# Side-chain changes in a nanobody modelled against PqqD

## The starting interface

The target is coenzyme PQQ synthesis protein D (PqqD) from Eubacteriales, possibly a single domain of it, and the binder is a 125-residue nanobody. All structures and binding outcomes here are computed, not measured.

Target sequence: MREAKYKMFYAAGNYWIMSCDSSDEQYMTPIIINETGAVIWKYLSECNSLNETAQRLSDFYGITIEDAKADVSLFTDSLRKYGIKYI

Starting nanobody: DVQLVESGGGLVQPGGSLRLSCAASGRSLIFQDVGWFRQAPGKAREFVVAINTDGKTKDAVSLEGRFTISRDNAKNTVYLQINSLRPEDTAVYYCASVDNFFPTVLVDEEEYDYWGQGTLVTVSS

The two are predicted to dock like this:
């Protein structure tokens, strides 16, 4: 189960990622992601493994499991630019 | 990796219309922003129009809304509709794509990772 350091919510037409903890040690400026990023985030938060995440993403979009795995990896790499480390 | 192939270029009369296609293979465009760029003879390549994964678009203001992008994810294809063609629209038109998980529509060619070989549009003068 992934750590609950971050939450996603929908507001003002956007998907937002923000810190769950308001302490200065874990604070980050909220960021906006697009709809496809939001789907990946949701499955990452609900699933116990990257393989499970990729399978659900594959089923949802009708893409191959290999493409889904690549897209999950690219998404998590993109988040690291904002200091969001997702394992 | 993504391979992009443009098609639909050719010789057209001023005032005419043309539709270009950008067919992707290798991976789905579902997670990719797609942009059209063009390079006229003797000029630098310039931004034309782009569409993000959410369907939001941005076009170059100088083109006065004559260029419209659309995507068909089921066909893994993006289209460029060019209306009211002018001789200055003569150029090689390139399709480009990049993985993007953020809502900003990308307009700089340096942001794009995958590029097609281009298709020539010639507008008679």
């Amino acid at each position: 189960m992934r750590e609950a350091k971050y939450k996603m919510f929908y507001a003002a037409g956007n998907y937002w990622i923000m810190s769950c903890d308001s302490s200065d040690e874990q604070y980050m400026t909220p960021i906006i992601i697009n709809e496809t990023g939001a789907v990946i985030w949701k499955y990452l938060s609900e699933c116990n493994s990257l393989n499970e995440t990729a399978q659900r993403l594959s089923d949802f979009y009708g893409i191959t499991i290999e493409d889904a795995k690549a897209d999950v990896s690219l998404f998590t790499d993109s988040l690291r630019k904002y200091g969001i480390k997702y394992i | 990796d993504v391979q992009l192939v443009e098609s639909g270029g050719g010789l057209v009369q001023p005032g005419g219309s043309l539709r270009l296609s950008c067919a992707a293979s290798g991976r789905s465009l579902i997670f990719q922003d797609v942009g059209w760029f063009r390079q006229a003879p003797g000029k630098a390549r310039e931004f034309v129009v782009a569409i993000n994964t959410d369907g939001k678009t941005k076009d170059a203001v100088s083109l006065e809304g004559r260029f419209t992008i659309s995507r068909d994810n089921a066909k893994n294809t993006v289209y460029l509709q060019i209306n009211s063609l002018r001789p200055e629209d003569t150029a090689v038109y390139y399709c480009a794509s990049v993985d993007n998980f953020f809502p900003t529509v990308l307009v700089d060619e340096e942001e794009y990772d995958y590029w097609g070989q281009g298709t020539l549009v010639t507008v008679s003068s």

Numbering is sequential along each chain, without an antibody scheme. Changes are always in the binder, and the partners they touch belong to the target.

In CDR1, R27 forms a salt bridge with target D71, I30 rests on Y61, and F31 lies against T36, I40, L57, Y61 and D71. In CDR2, T53 hydrogen-bonds to target N34 and D54 to the backbone of E35. CDR3 spans the target's helices and its strand at I32 and I33, with the N100 and F101 backbones bonded to target N34. Each mutant is made from, and compared with, the best design so far, called the incumbent.

## Contacts near target Y61 and Y82

The first mutant is S28->T + F102->N + P103->Q. S28 grazes target I63 and D67, F102 packs against I33, S78 and Y82, and P103 against I32 and I33. The predicted effect on affinity is strongly detrimental. No reliable pose emerges, so new contacts cannot be read. Placing polar amides on a largely hydrophobic surface is a plausible cause.

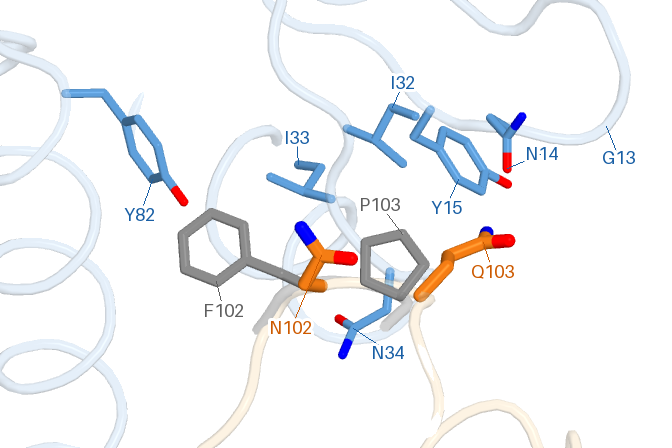
P103->Q and F102->N near target I32, I33 and Y82, with old side chains gray, new ones orange and target residues blue. Only one of the repeated predictions is pictured each time, with dashes for its possible hydrogen bonds; the discussion ignores those that don't recur across predictions.

In I30->R + V107->T, the isoleucine rests on target Y61, while the valine has no stable partner. With these changes in place, predicted binding is much weaker than for the incumbent. The model cannot place this binder with confidence. A long, charged arginine may fit poorly beside Y61, but its effect is not isolated.

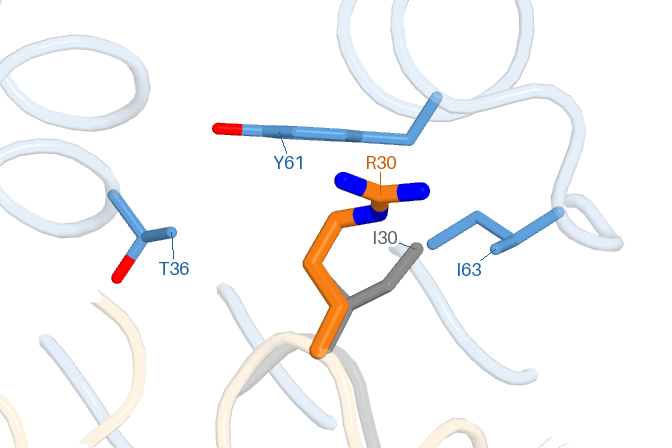
I30->R, laid onto the earlier design's pose, with target T36, Y61 and I63.

## The helical face and the neighbouring strand

F31->L + D99->F replaces the ring lying between target T36, I40, L57, Y61 and D71, along with an aspartate that touches L74 close to the like-charged D71. Next to the incumbent, this mutant is predicted to bind better, and both changes are kept. L31 touches only T36 and Y61, while F99 packs against D71 and L74. Binder F101 gains T36, and T53 loses its bond to N34. Relief of charge repulsion and better cover for L74 probably help, though the two changes cannot be separated.

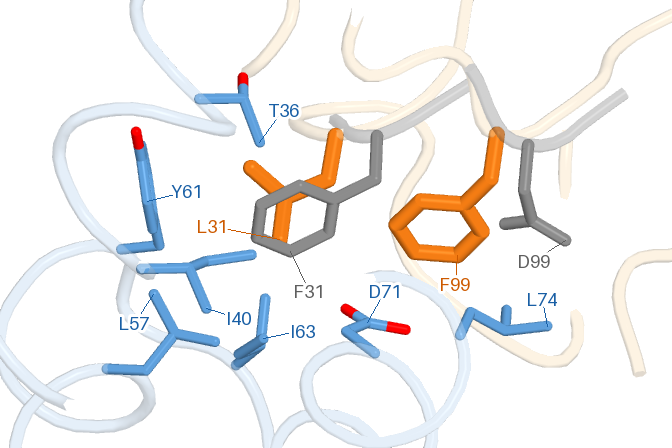
F31->L and D99->F with target T36, I40, Y61, D71 and L74.

F101->V + P103->E alters a ring touching target T36, G37, I40, L74 and F75, and the proline on I32 and I33. Relative to the incumbent, the model suggests it probably binds better, and it takes over. V101 keeps the backbone bond to N34 and touches G37 and F75, while F99 now also reaches I40 and F75, perhaps using the vacated room. E103 forms a backbone-to-backbone hydrogen bond with target I32. Unlike proline, glutamate has a backbone NH to donate, which may favor this pairing.

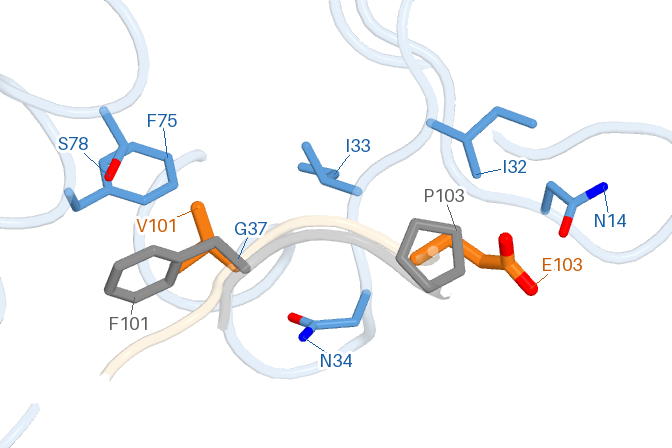
F101->V and P103->E with target I32, I33, N34, G37 and F75.

I30->T + T53->S + V101->F changes the contact with target Y61, a threonine now bonded to T36, and the valine on G37 and F75. The computed effect on affinity is detrimental. T30 touches Y61 and I63, S53 keeps the T36 bond, and F101 lies against I33, F75, S78 and L79. Binder F102 loses I33, and R27 loses a salt bridge that the incumbent makes with D67. The restored ring may compete with its aromatic neighbours for space.

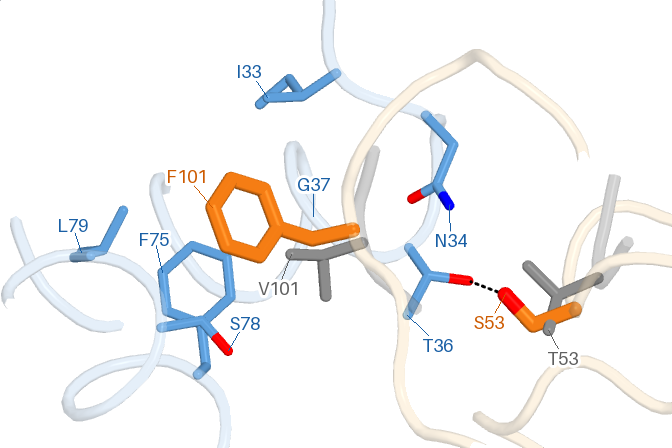
V101->F and T53->S with target I33, T36, F75, S78 and L79.

## Around target E35, T36 and D71

In L31->M + T53->S + D54->H, the leucine touches target T36 and Y61, the threonine bonds to T36, and the aspartate bonds to the E35 backbone despite the nearby like charge. With these changes, modelled binding is far weaker than for the incumbent. M31 reaches further, adding I40, L57 and D71, and S53 keeps its bond. H54 touches E35 without bonding to it, which suggests that the hydrogen bond is worth more than relief of the repulsion.

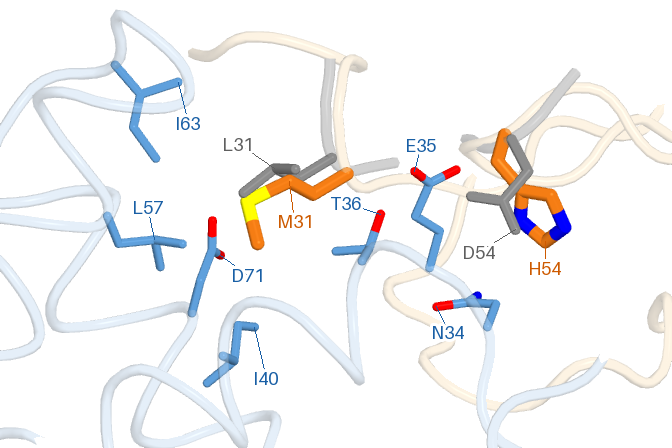
L31->M and D54->H with target E35, T36, I40, L57 and D71.

R27->Q + T53->H + V101->I alters the arginine paired with target D67 and D71, the threonine bonded to T36, and the valine on G37 and F75. Next to the incumbent, this mutant is expected to bind much worse. Its pose is too uncertain to interpret. Glutamine cannot form salt bridges, and the two larger side chains may add crowding.

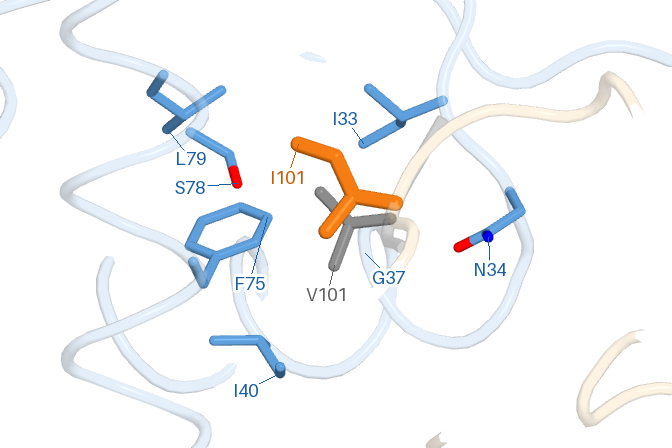
V101->I with target N34, G37, I40 and F75.

Q32->H + T53->S changes a glutamine with no lasting target contact and the threonine bonded to target T36. Relative to the incumbent, it probably binds worse, according to the model, and is set aside. H32 finds no partner either, and S53 retains the bond. Binder S28 and D54 gain hydrogen bonds to D67 and T36 respectively, while R27 releases D67 and F99 releases I40. This mixed exchange does not clearly explain the decline.

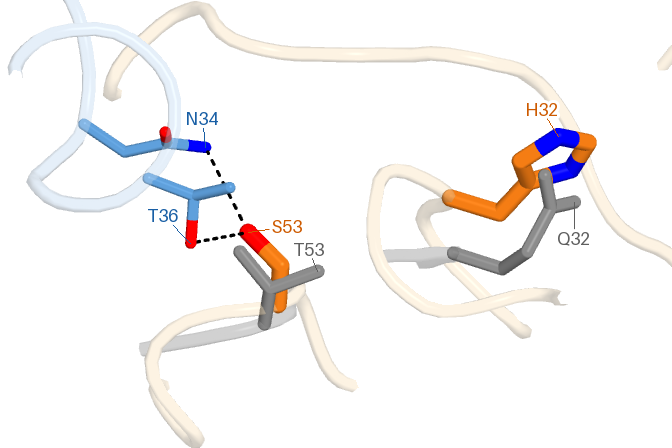
T53->S and Q32->H with target N34 and T36.

## The patches at target Y61 and I33

L31->F + F102->V replaces the leucine on target T36 and Y61, and a phenylalanine that now covers target I31, I33, S78, L79 and Y82 and bonds through its backbone to N34. The predicted effect on affinity is severely detrimental. F31 recovers its original contacts, but V102 touches only Y82. Valine is probably too small to fill this broad hydrophobic patch.

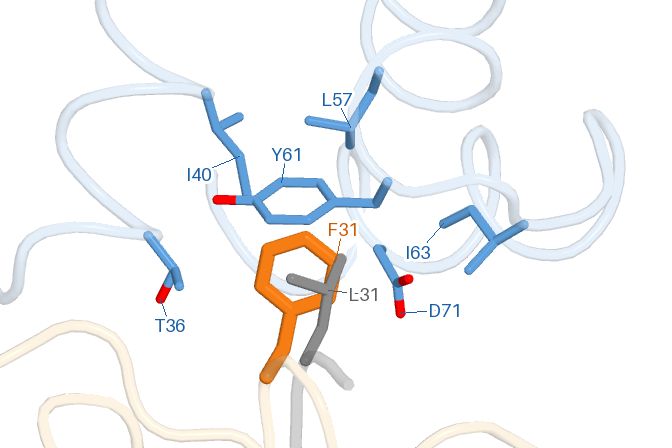
L31->F with target T36, I40, L57, Y61 and D71.

S28->L + I30->V + L31->H changes CDR1 residues that respectively brush target I63 and D67, rest on Y61, and touch T36 and Y61. With all three in place, computed binding is much weaker than for the incumbent. L28 makes only glancing contact, V30 stays on Y61, and H31 adds L57 and a hydrogen bond to D71. Binder T53 switches from T36 to N34. Burying a polar ring among hydrophobic residues may cost more than the new bond returns.

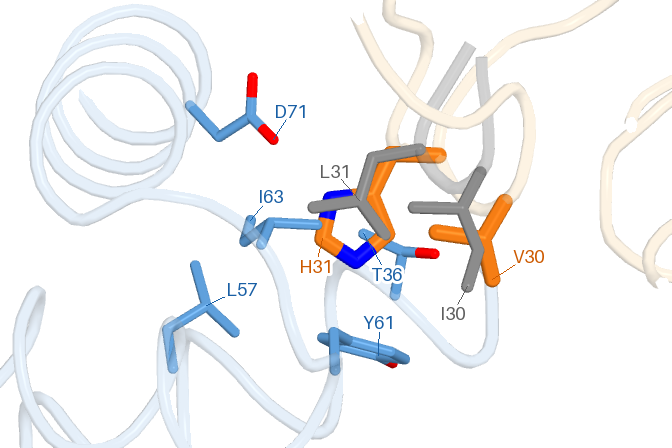
L31->H and I30->V with target T36, L57, Y61 and D71.

In V101->F + E103->S, the valine sits on target G37 and F75, and the glutamate pairs with the backbone of target I32. Next to the incumbent, the mutant is predicted to bind far worse. Both positions keep their backbone bonds, F101 adds S78, and S103 adds a side-chain bond to the I32 backbone. Binder I30 loses Y61 and F99 loses I40. The contacts hardly explain so large a drop, although crowding at 101 is again possible.

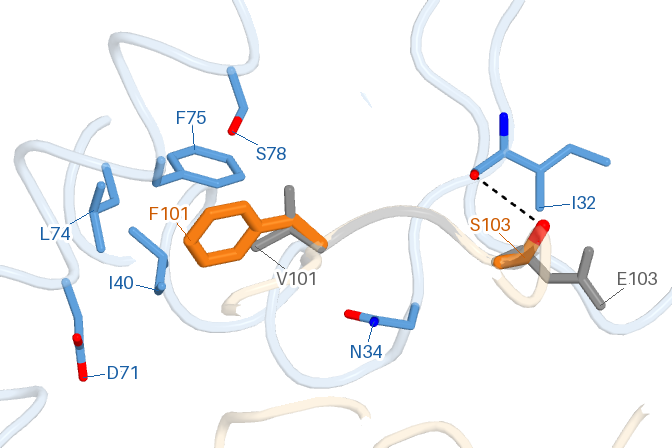
V101->F and E103->S with target I32, N34, F75 and S78.

L31->E + F99->I replaces the leucine on target T36 and Y61 and the ring on I40, D71, L74 and F75. Relative to the incumbent, modelled binding is probably much worse. The binder shifts, neither new residue holds a contact, and D54 loses its bond to the E35 backbone. A carboxylate near target D71 and less hydrophobic cover at 99 could both destabilize the earlier pose.

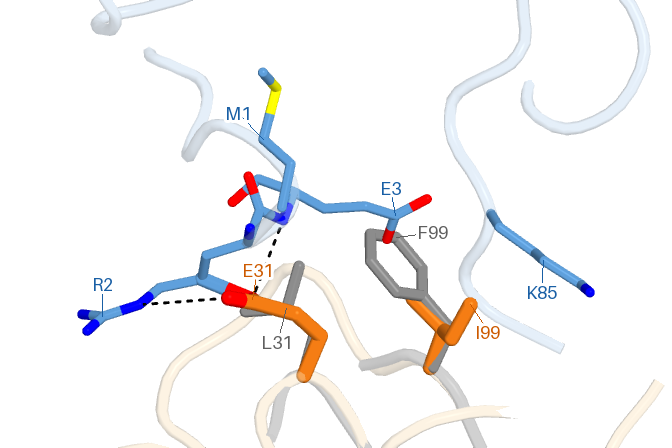
F99->I and L31->E, with the old binder laid onto the new pose, and target M1, R2, E3 and K85.

## Along the target backbone from I32 to T36

D54->G + N100->T changes the residues bonded to the target's E35 backbone and to N34. The expected effect on affinity is strongly detrimental. T100 preserves its backbone bond, but G54 no longer engages the target, and binder E103 loses its pairing with I32. D54 may therefore help hold the binder in register along this stretch.

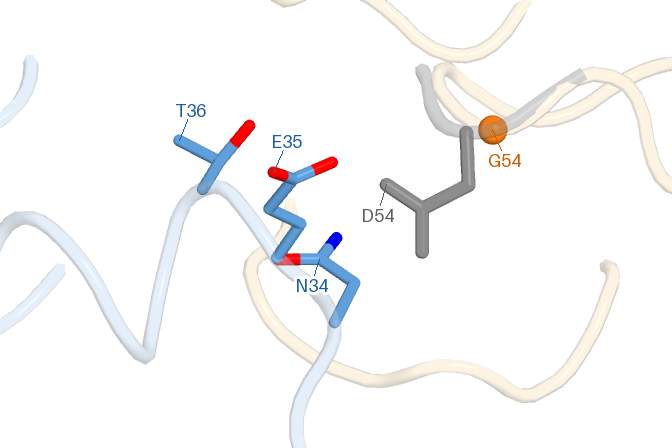
D54->G with target N34, E35 and T36.

L31->F + F102->L + E103->I alters the leucine on target T36 and Y61, the ring spanning the patch around I33 and Y82, and the glutamate paired with I32. With these changes, predicted binding falls far below the incumbent's. F31 again spreads widely, and I103 keeps the backbone pairing. L102 still bonds to N34 but packs only against Y82, so a hydrophobic side chain without the ring seems insufficient here.

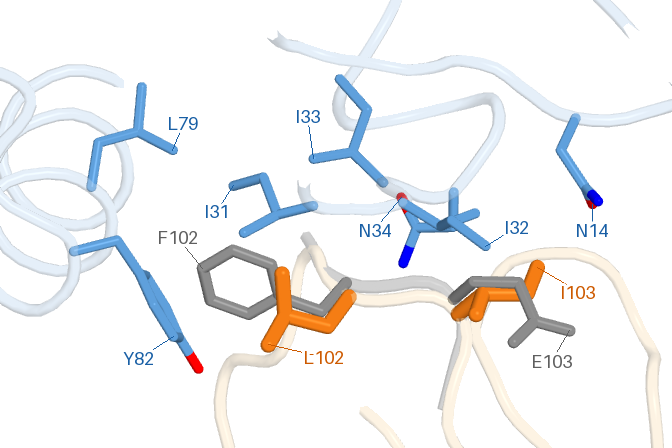
F102->L and E103->I with target I31, I32, I33, L79 and Y82.

## CDR1 and CDR2 across target T36, Y61 and D71

R27->Y + L31->K removes the arginine paired with target D67 and D71 and the leucine on T36 and Y61. Next to the incumbent, this mutant is computed to bind much worse. No dependable pose is found. Lost salt bridges and a charge placed in a hydrophobic site are both reasonable explanations.

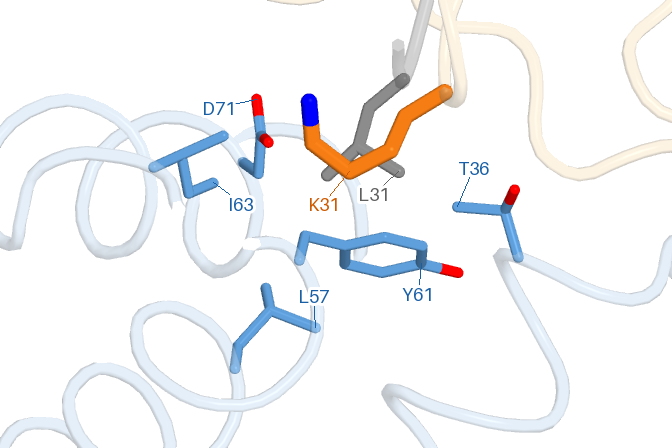
L31->K with target T36, L57, Y61 and D71.

I30->T + Q32->H + T53->S changes the isoleucine on target Y61, the unengaged glutamine and the threonine bonded to T36. Relative to the incumbent, the prediction is that it probably binds better, and all three changes are carried forward. T30 touches Y61 and I63, H32 hydrogen-bonds to D71, and S53 keeps T36. Binder S28 and L31 also settle against I63, and the S28 backbone bonds to D67, although R27 releases D67 and F99 releases I40.

This mutant differs from the unsuccessful Q32->H + T53->S only at position 30, so threonine makes the difference in this background. It may let CDR1 sit closer and bring H32 within reach of D71. It does not suffice everywhere, since I30->T + T53->S loses ground when combined with V101->F.

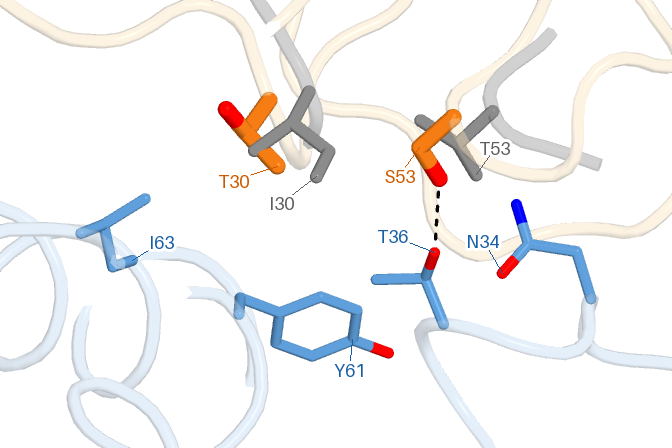
I30->T and T53->S with target N34, T36, Y61 and I63.

In S53->Y + D54->N, the serine bonds to target T36, while the aspartate now touches N34 and E35 and bonds to both E35 and T36. The modelled effect on affinity is heavily detrimental. Y53 lies against N34 and T36 and takes over the bond to the E35 backbone, leaving N54 without a stable partner. Binder T30 loses Y61, and E103 loses its backbone bond to I32. The bulky ring may displace its neighbour, and asparagine is a weaker hydrogen-bond acceptor than aspartate.

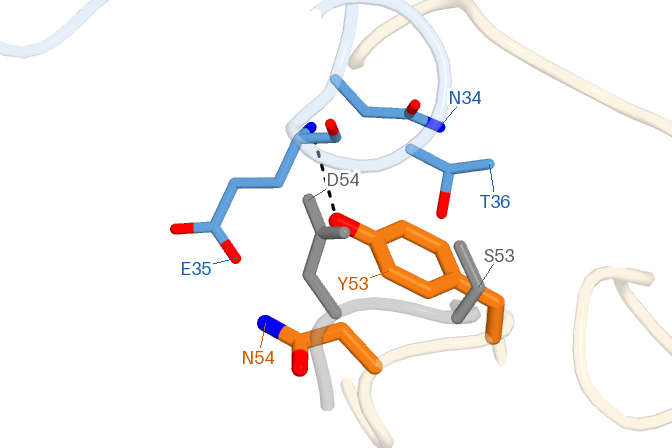
D54->N and S53->Y with target N34, E35 and T36.

L31->Y + N100->H + V101->I changes the leucine on target T36, Y61, I63 and D71, the asparagine whose backbone bonds to N34, and the valine on G37 and F75. With these in place, expected binding is far weaker than for the incumbent. Y31 and H100 keep the old contacts, and I101 adds S78 and L79. However, binder S28 and T30 leave I63, and H32 loses its bond to D71. The extra bulk probably disturbs the close seating of CDR1.

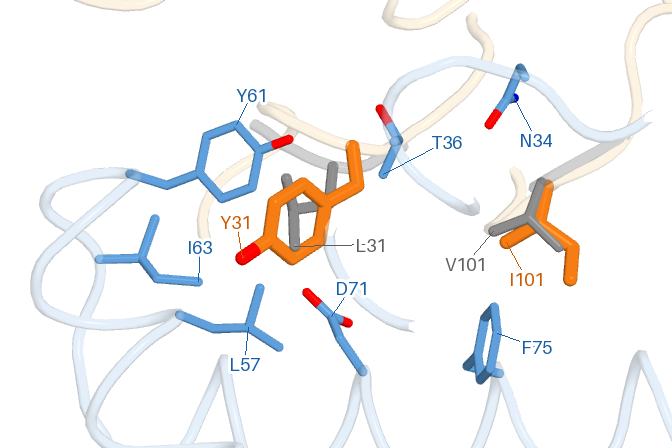
L31->Y and V101->I with target T36, Y61, I63, D71 and F75.

## The resulting interface

The best design overall carries I30->T + F31->L + Q32->H + T53->S + D99->F + F101->V + P103->E. It is predicted to bind far better than the starting nanobody, with a confidently modelled interface.

Final sequence: DVQLVESGGGLVQPGGSLRLSCAASGRSLTLHDVGWFRQAPGKAREFVVAINSDGKTKDAVSLEGRFTISRDNAKNTVYLQINSLRPEDTAVYYCASVFNVFETVLVDEEEYDYWGQGTLVTVSS

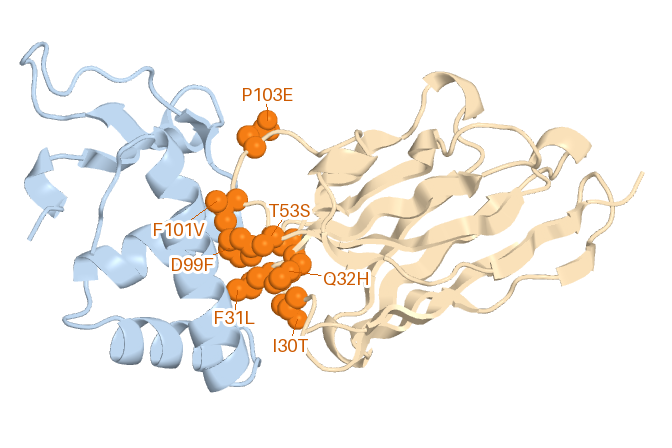
The final complex, with the target pale blue, the binder pale orange and side chains that differ from the start as orange spheres.

Because every mutant combines changes, most preferences at single positions are inferences. In CDR3, the predictions favor an aromatic ring at 99 against target D71, L74 and F75, a compact valine at 101 beside G37, and phenylalanine at 102 across the patch from I33 to Y82. The binder backbone from 100 to 103 should remain able to bond to target N34 and I32, which argues against proline at 103.

In CDR2, they favor a small hydroxyl side chain at 53 for target T36, and aspartate at 54 for the backbone of E35 and T36. In CDR1, they favor arginine at 27 and histidine at 32 facing target D71, with threonine at 30 and leucine at 31 against Y61 and I63.

The predictions discourage charged or bulkier residues at 31, large residues at 53, anything larger than valine at 101, and the loss of R27, D54 or F102. Side chains that reach more of this target often appear in mutants with weaker predicted binding, so a good fit among neighbouring residues seems to matter more than reach.